How does a nanobody grip a surface where oily and charged groups sit side by side? On this site of a DUF6881 domain-containing protein from Chitinophaga, aromatic and aliphatic side chains lay among acids, which are costly to bury without a partner. A script proposed swaps, each made on the best design so far. Nothing was measured at the bench: the structures and the verdict on every swap came from computation.

The target sequence: MEYLKISWLHRFEDQPIFLYSEIDNQRFENRKIEIYEDGSFGIANCNFHFGGTALSDLVMPEIADISGDKQFFPELITQAEFELIWNQYYYFLS

The starting nanobody: QVQLVESGGGLVQAEGSLRLSCLVSGDVGYASSMGWYRQAPGKQREFVARIIWGISIRYADSVRGRFTISKDNSKKTLYLQMGSLQPEDTAVYYCRLLDEDDYWGQGTQVTVSS

Predicted structure:
């Protein structure tokens, strides 16, 4: 599993500012978190989705390709960091 | 200057399919997010689908499973494949491109008859 955080620099209220993905060995998403500037959010896994967020069925681009867009700031994060963010939002809903 | 031109709209019977296209022209440095919105008569414009540079796709709940958004960067074209169309999908469909600025097309009419 690989864990990706993408910070997206923009001025639009209806687009996420942080995107978190848990990605398998074939670079498909297993879990996703989208966070908006106003604190609203979306999360998804294979059995659950909230806030309009759904798992992409696309192969996730490599970090080098993502960082080719000047507004995107991708970084690899640890599983521990991903789980902390996921548990914050997931258990808020339950 | 950036221009978005939608095409592919028209009249279709219920349960039918249409494919909308949005051609991006002009000097676009990069496109971070593209999407489709629609506006039925007397209603506010509503979100339909969005793609963020190959890393995220989102659909409105009302179209999930019936519509598919995609883009072809080599052709500078955004697509919306619409299936299982119903009369409530009748609207003007607008293409949106977000980078440093917010760009909208002129819209293409989709009419679904019962």
């Amino acid at each position: 599993m690989e864990y990706l955080k993408i910070s997206w620099l923009h001025r639009f209220e209806d687009q996420p500012i942080f995107l978190y993905s848990e990605i398998d060995n074939q670079r498909f998403e297993n879990r996703k978190i989208e966070i908006y500037e106003d604190g609203s959010f979306g999360i998804a896994n294979c059995n659950f989705h909230f806030g309009g967020t759904a798992l992409s069925d696309l192969v996730m681009p490599e970090i080098a390709d993502i960082s080719g867009d000047k507004q995107f700031f991708p970084e690899l994060i640890t599983q521990a960091e991903f789980e902390l963010i996921w548990n914050q939002y997931y258990y808020f809903l339950s | 200057q950036v221009q978005l031109v939608e095409s592919g709209g028209g009249l279709v019977q219920a349960e039918g399919s249409l494919r909308l296209s949005c051609l991006v022209s002009g000097d676009v440095g990069y496109a971070s997010s593209m999407g489709w919105y629609r506006q039925a008569p007397g209603k506010q414009r509503e979100f339909v689908a969005r793609i963020i540079w190959g890393i995220s796709i989102r659909y409105a709940d009302s179209v999930r499973g019936r519509f598919t958004i995609s883009k072809d960067n080599s052709k500078k074209t955004l697509y919306l494949q619409m299936g299982s169309l119903q009369p409530e999908d009748t609207a003007v469909y607008y293409c949106r491109l977000l980078d440093e600025d917010d760009y909208w097309g002129q819209g293409t009419q989709v009419t679904v008859s019962s």

Residues are numbered sequentially along each chain, not by an antibody scheme.

## Round 1: Ala31→Phe

Ala31→Phe, in the binder's CDR1, was predicted to improve binding greatly. Alanine had only grazed the target's Asp69, whereas the ring lay against Pro61, Asp65, Ile66 and Phe72. It probably supplied the broad nonpolar face that this largely hydrophobic patch could use. Phe31 was carried forward.

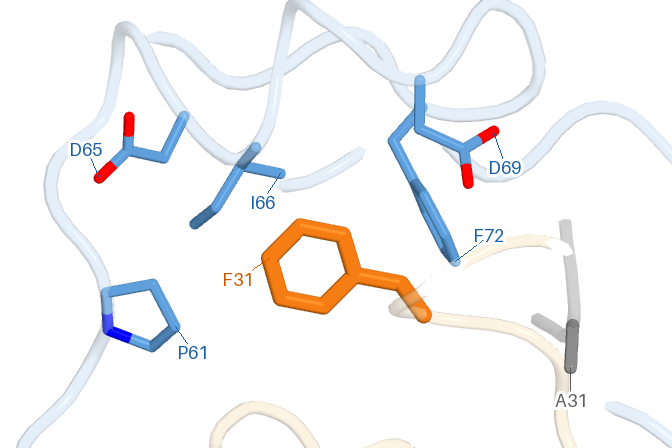
Ala31→Phe near target Pro61, Asp65, Ile66, Asp69 and Phe72, with the old binder laid onto the new pose, the old side chain gray, the new one orange and target residues blue. These views use one predicted model apiece and draw its polar contacts as dashes; the text goes by what most predictions agree on, which may be fewer bonds.

## Round 2: Gly54→Asp

In CDR2, Gly54→Asp ranked worse than the best design so far. Glycine had sat lightly against the target's Ser56 and the stretch from Leu58 to Pro61. Aspartate touched Pro61, but the binder's Phe31 lost Pro61, Asp65 and Phe72, suggesting that the added side chain disturbed the fit nearby. Glycine stayed.

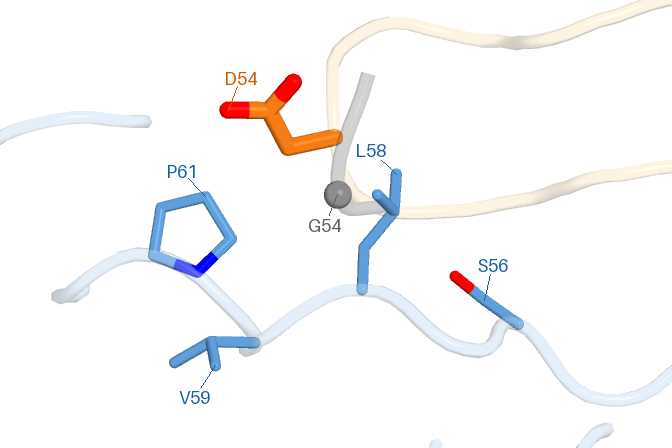
Gly54→Asp beside target Ser56, Leu58, Val59 and Pro61.

## Round 3: Gly54→Gln

Gly54→Gln was predicted to be very damaging and was dropped. Glutamine reached the target's Leu58 and Pro61, while the binder's Phe31 came away from Pro61 and Asp65. Since this side chain was neutral, crowding seemed a likelier problem here than charge.

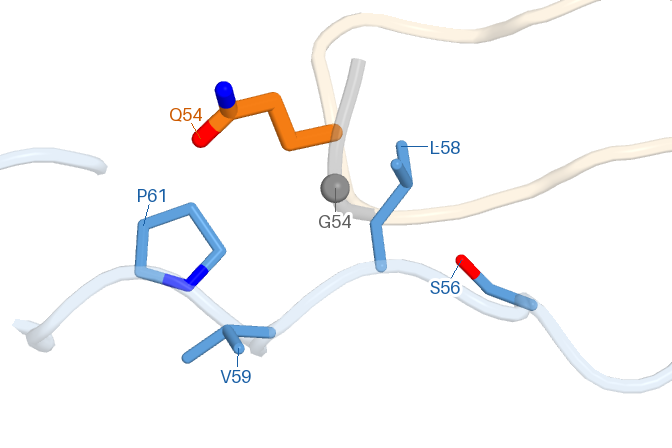
Gly54→Gln with target Ser56, Leu58, Val59 and Pro61.

## Round 4: Phe31→Leu

With Phe31→Leu, predicted binding was sharply reduced. Leucine made no lasting contact where the ring had covered the target's Pro61, Asp65, Ile66 and Phe72. The binder's Tyr30 and Ser32 engaged target Asp69 instead, hinting that CDR1 had shifted. Hydrophobicity alone was apparently not enough, and Phe31 remained.

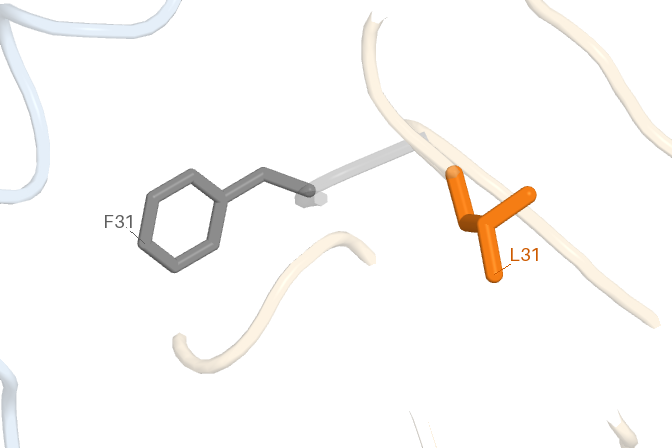
Phe31→Leu, with the old binder laid onto the new pose and no target residue near enough to draw.

## Round 5: Gly54→Leu

The predicted effect of Gly54→Leu was strongly negative. Leucine met the target's Pro61, a reasonable nonpolar partner, yet the binder's Phe31 again lost Pro61 and Asp65. Matching the local chemistry did not seem to make up for the bulk, so the swap was discarded.

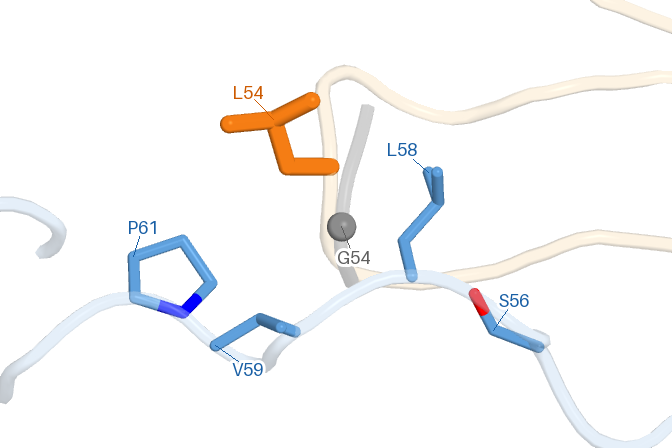
Gly54→Leu next to target Ser56, Leu58, Val59 and Pro61.

## Round 6: Phe31→Tyr and Arg50→Tyr

Together, Phe31→Tyr and Arg50→Tyr ranked far worse, and neither was kept. Tyr31 held none of phenylalanine's contacts. In CDR2, Arg50 had formed a salt bridge with the target's Glu34 and a hydrogen bond to Gln15, whereas Tyr50 merely rested against Gln15. Either loss could have mattered, and the pairing left the blame unassigned.

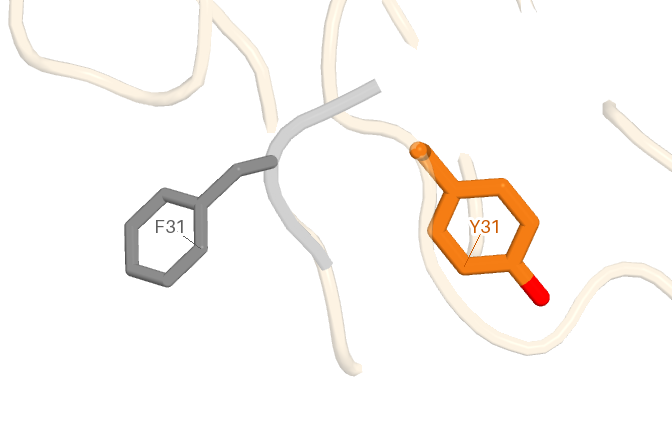
Phe31→Tyr, with the old binder laid onto the new pose and no target residue within drawing range.

## Round 7: Ser56→Val

Ser56→Val, in the binder's CDR2, was predicted to impair binding severely and was rejected. Serine had hydrogen-bonded to the target's Glu34, which valine's side chain cannot do. A branched, oily group beside that acid may have been costly, but the modelled complex was too uncertain to read new contacts from.

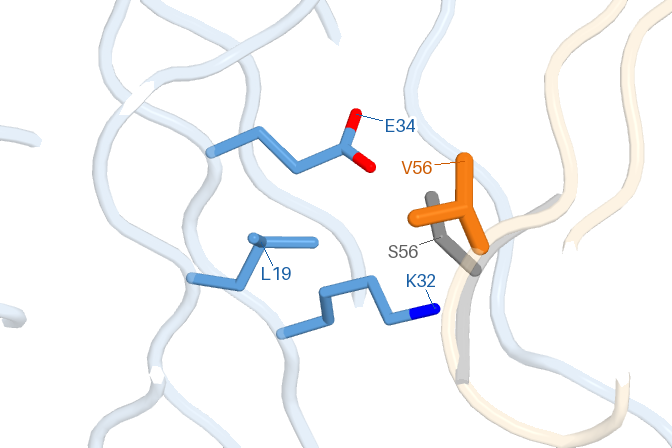
The binder's Ser56→Val near target Leu19, Lys32 and Glu34.

## Round 8: Arg58→Lys

Arg58→Lys, also in CDR2, was predicted to be advantageous. Lysine retained arginine's hydrogen bond to the target's Tyr36 and its contact with Gly52, but gave up touching Glu34 and bonding to the Gly51 backbone. Elsewhere, the binder's Ser33 regained a hydrogen bond to target Gln15, while its Glu100 lost one to Arg11. These trades did not clearly explain the gain. Lys58 joined Phe31 in the best design so far.

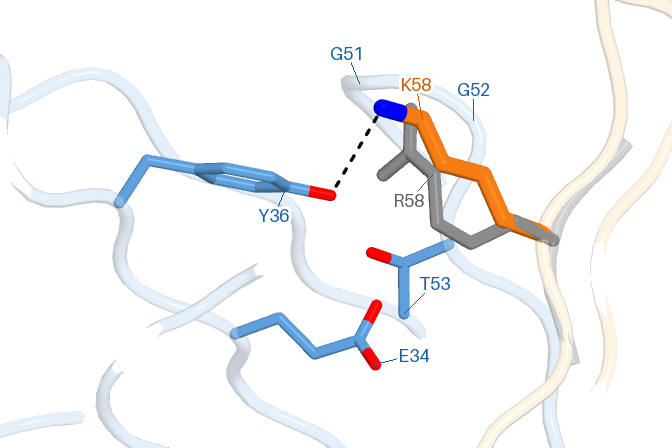
Arg58→Lys among target Glu34, Tyr36, Gly51, Gly52 and Thr53.

## Round 9: Gly54→Tyr

Gly54→Tyr ranked far worse and was set aside. Tyrosine leaned on the target's Leu58 and Pro61, which glycine had only brushed, but the binder's Phe31 lost Pro61 and Asp65. The large ring presumably needed more room than this spot offered.

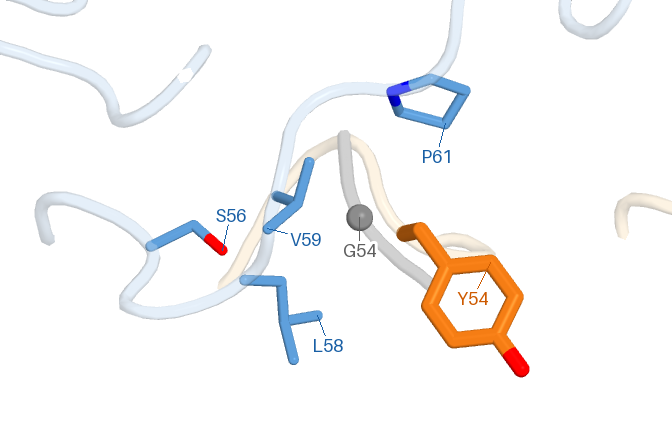
Gly54→Tyr alongside target Ser56, Leu58, Val59 and Pro61.

## Round 10: Leu98→Val and Asp102→Glu

Predicted binding was improved by the CDR3 pair Leu98→Val and Asp102→Glu. Valine kept leucine's contact with the target's Phe12 but let go of Gln15, and the longer glutamate settled against Phe12, which aspartate had scarcely reached. The binder's Arg50 also exchanged target Gln15 for Pro16 and a hydrogen bond to Tyr36. A snugger fit around Phe12 was plausible, though neither swap could be credited alone. Both were carried forward.

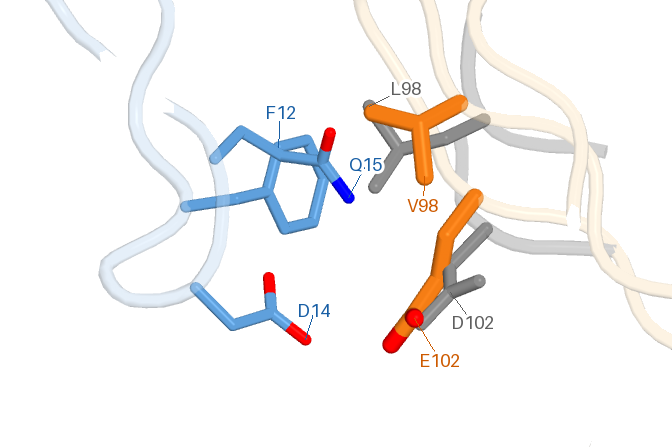
Leu98→Val and Asp102→Glu by target Phe12, Asp14 and Gln15.

## Round 11: Phe31→Ile

Phe31→Ile was predicted to impair binding. Isoleucine still touched the target's Ile66 and Phe72 but missed Pro61 and Asp65. Neither aliphatic replacement had reproduced the ring's coverage, which suggested that its flat shape and reach mattered. Phe31 was retained.

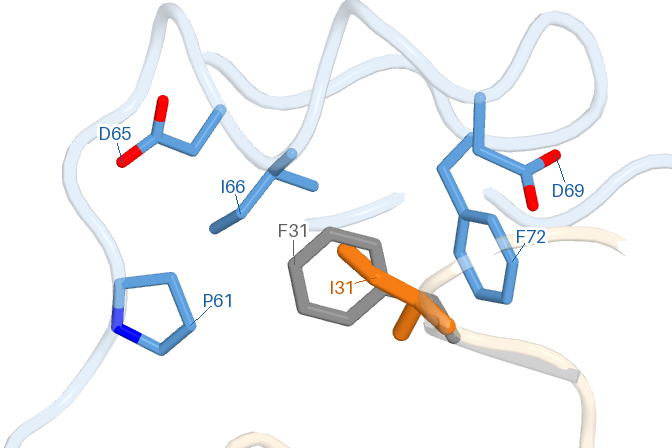
Phe31→Ile with target Pro61, Asp65, Ile66, Asp69 and Phe72.

## Round 12: Gly54→Arg

For Gly54→Arg, the predicted effect was large and negative. Arginine went beyond glycine's faint contacts, hydrogen-bonding to the backbone of the target's Val59 and touching Pro61, while the binder's Phe31 slipped off Pro61 and Asp65. A new hydrogen bond apparently could not pay for the crowding, and glycine stayed.

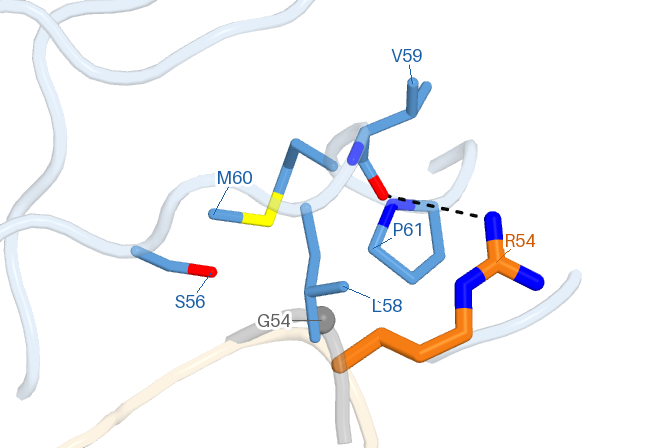
Gly54→Arg beside target Ser56, Leu58, Val59, Met60 and Pro61.

## Round 13: Ile57→Thr

Ile57→Thr, in CDR2, left predicted binding essentially unchanged. Both residues touched the target's Ala54 and shared a backbone-to-backbone hydrogen bond with it. Because that bond needs no particular side chain, a similarly branched polar residue could probably stand in. With nothing gained, Ile57 remained.

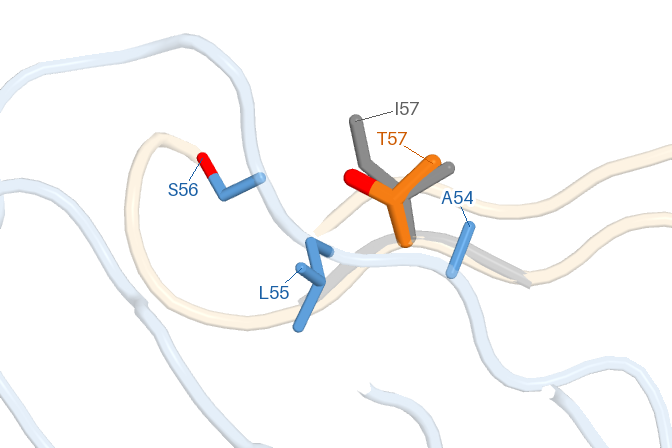
Ile57→Thr near target Ala54, Leu55 and Ser56.

## Round 14: Tyr59→Asp

Tyr59→Asp, further along CDR2, was predicted to be damaging. The backbone hydrogen bond with the target's Gly52 survived, but tyrosine's contact with Ala54 disappeared, as did that of the binder's framework residue Arg64. A short acid seemed poor cover for alanine's methyl group, and Tyr59 was kept.

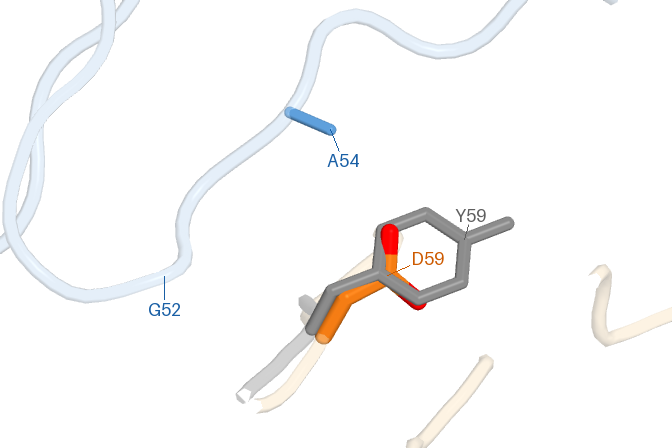
Tyr59→Asp next to target Gly52 and Ala54.

## Round 15: Arg96→Gly

Arg96→Gly, in CDR3, reduced predicted binding greatly and was discarded. Arginine's salt bridge with the target's Asp14 vanished, and glycine offered no stable contact in return. The binder's Arg50 also lost its links to target Pro16, Glu34 and Tyr36, so the damage appeared to spread beyond the missing charge pair.

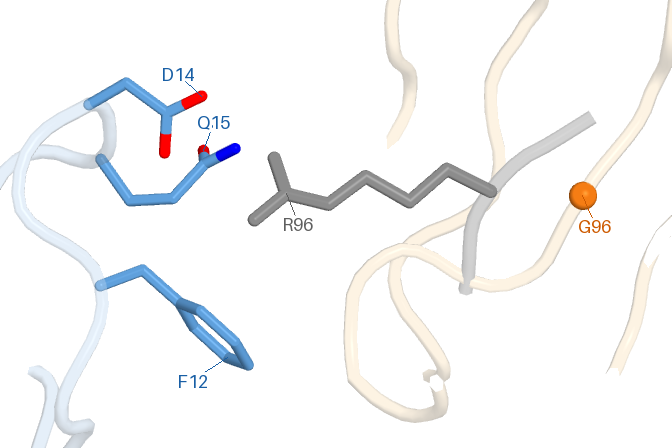
Arg96→Gly with target Phe12, Asp14 and Gln15.

## Round 16: Gly54→Glu

Gly54→Glu ranked worse and was not adopted. Glutamate pressed on the target's Leu58 and Pro61, and this time it was the binder's neighboring Trp53 that gave way, losing Leu58. Limited room again seemed likely, although the contacts did not explain why both acids cost less than glutamine or leucine.

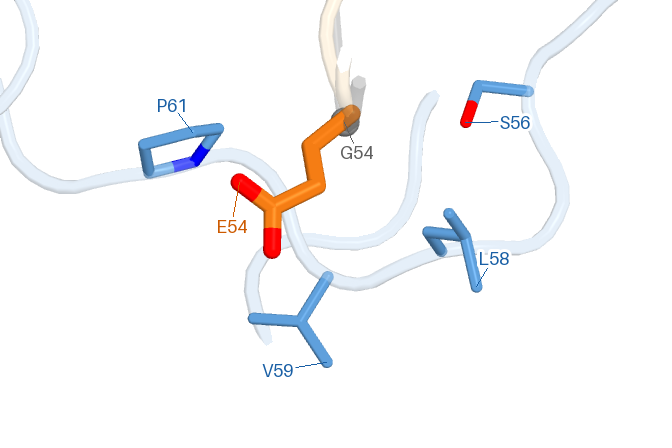
Gly54→Glu by target Ser56, Leu58, Val59 and Pro61.

## Round 17: Gly54→Ala

Gly54→Ala was predicted to be tolerated, ranking about level with the best design so far. Its methyl group turned glycine's light touch into contact with the target's Leu58 and Pro61, while the binder's Trp53 lost Pro61. There was apparently space for a methyl but no net benefit, so glycine remained.

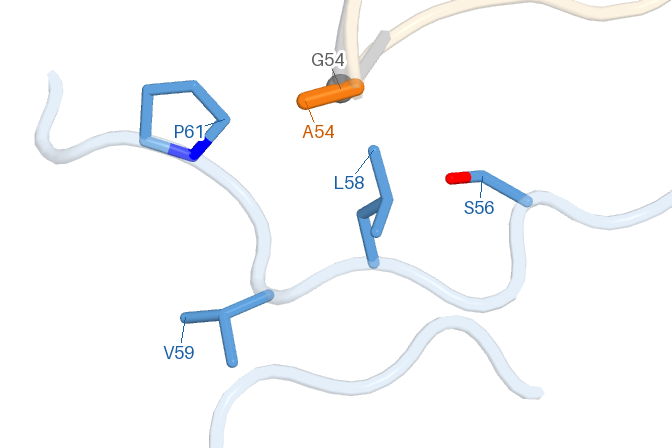
Gly54→Ala near target Ser56, Leu58, Val59 and Pro61.

## What the predictions favored

The best design overall came from round 10 and carried Ala31→Phe, Arg58→Lys, Leu98→Val and Asp102→Glu. It ranked far better than the start, with a confidently modelled interface.

Its sequence: QVQLVESGGGLVQAEGSLRLSCLVSGDVGYFSSMGWYRQAPGKQREFVARIIWGISIKYADSVRGRFTISKDNSKKTLYLQMGSLQPEDTAVYYCRLVDEDEYWGQGTQVTVSS

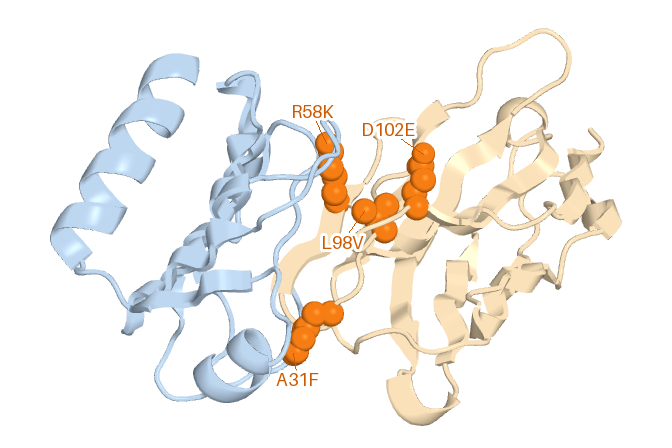
The whole final complex, with the target pale blue, the binder pale orange and side chains that differ from the start as orange spheres.

The predictions favored a nonpolar cluster flanked by matched polar partners. The binder's Phe31 covered the target's Pro61, Ile66 and Phe72, with help from binder residues Ile52, Trp53 and Ile55, which were never varied. Target Asp14 was best met by the binder's Arg96, and target Glu34 by the binder's Ser56 hydroxyl and Arg50, though the latter was never changed alone. The binder's Lys58 suited target Tyr36, and its Val98 and Glu102, as a pair, suited target Phe12. Along the target's Gly52 and Ala54, backbone hydrogen bonds allowed isoleucine or threonine at binder position 57, while position 59 did better with tyrosine than aspartate.

The swaps to avoid in the binder, by these predictions, were those that removed the ring at 31, stripped the acid-facing groups from 56 or 96, or put anything larger than alanine at 54, where new contacts repeatedly came at a neighbor's expense.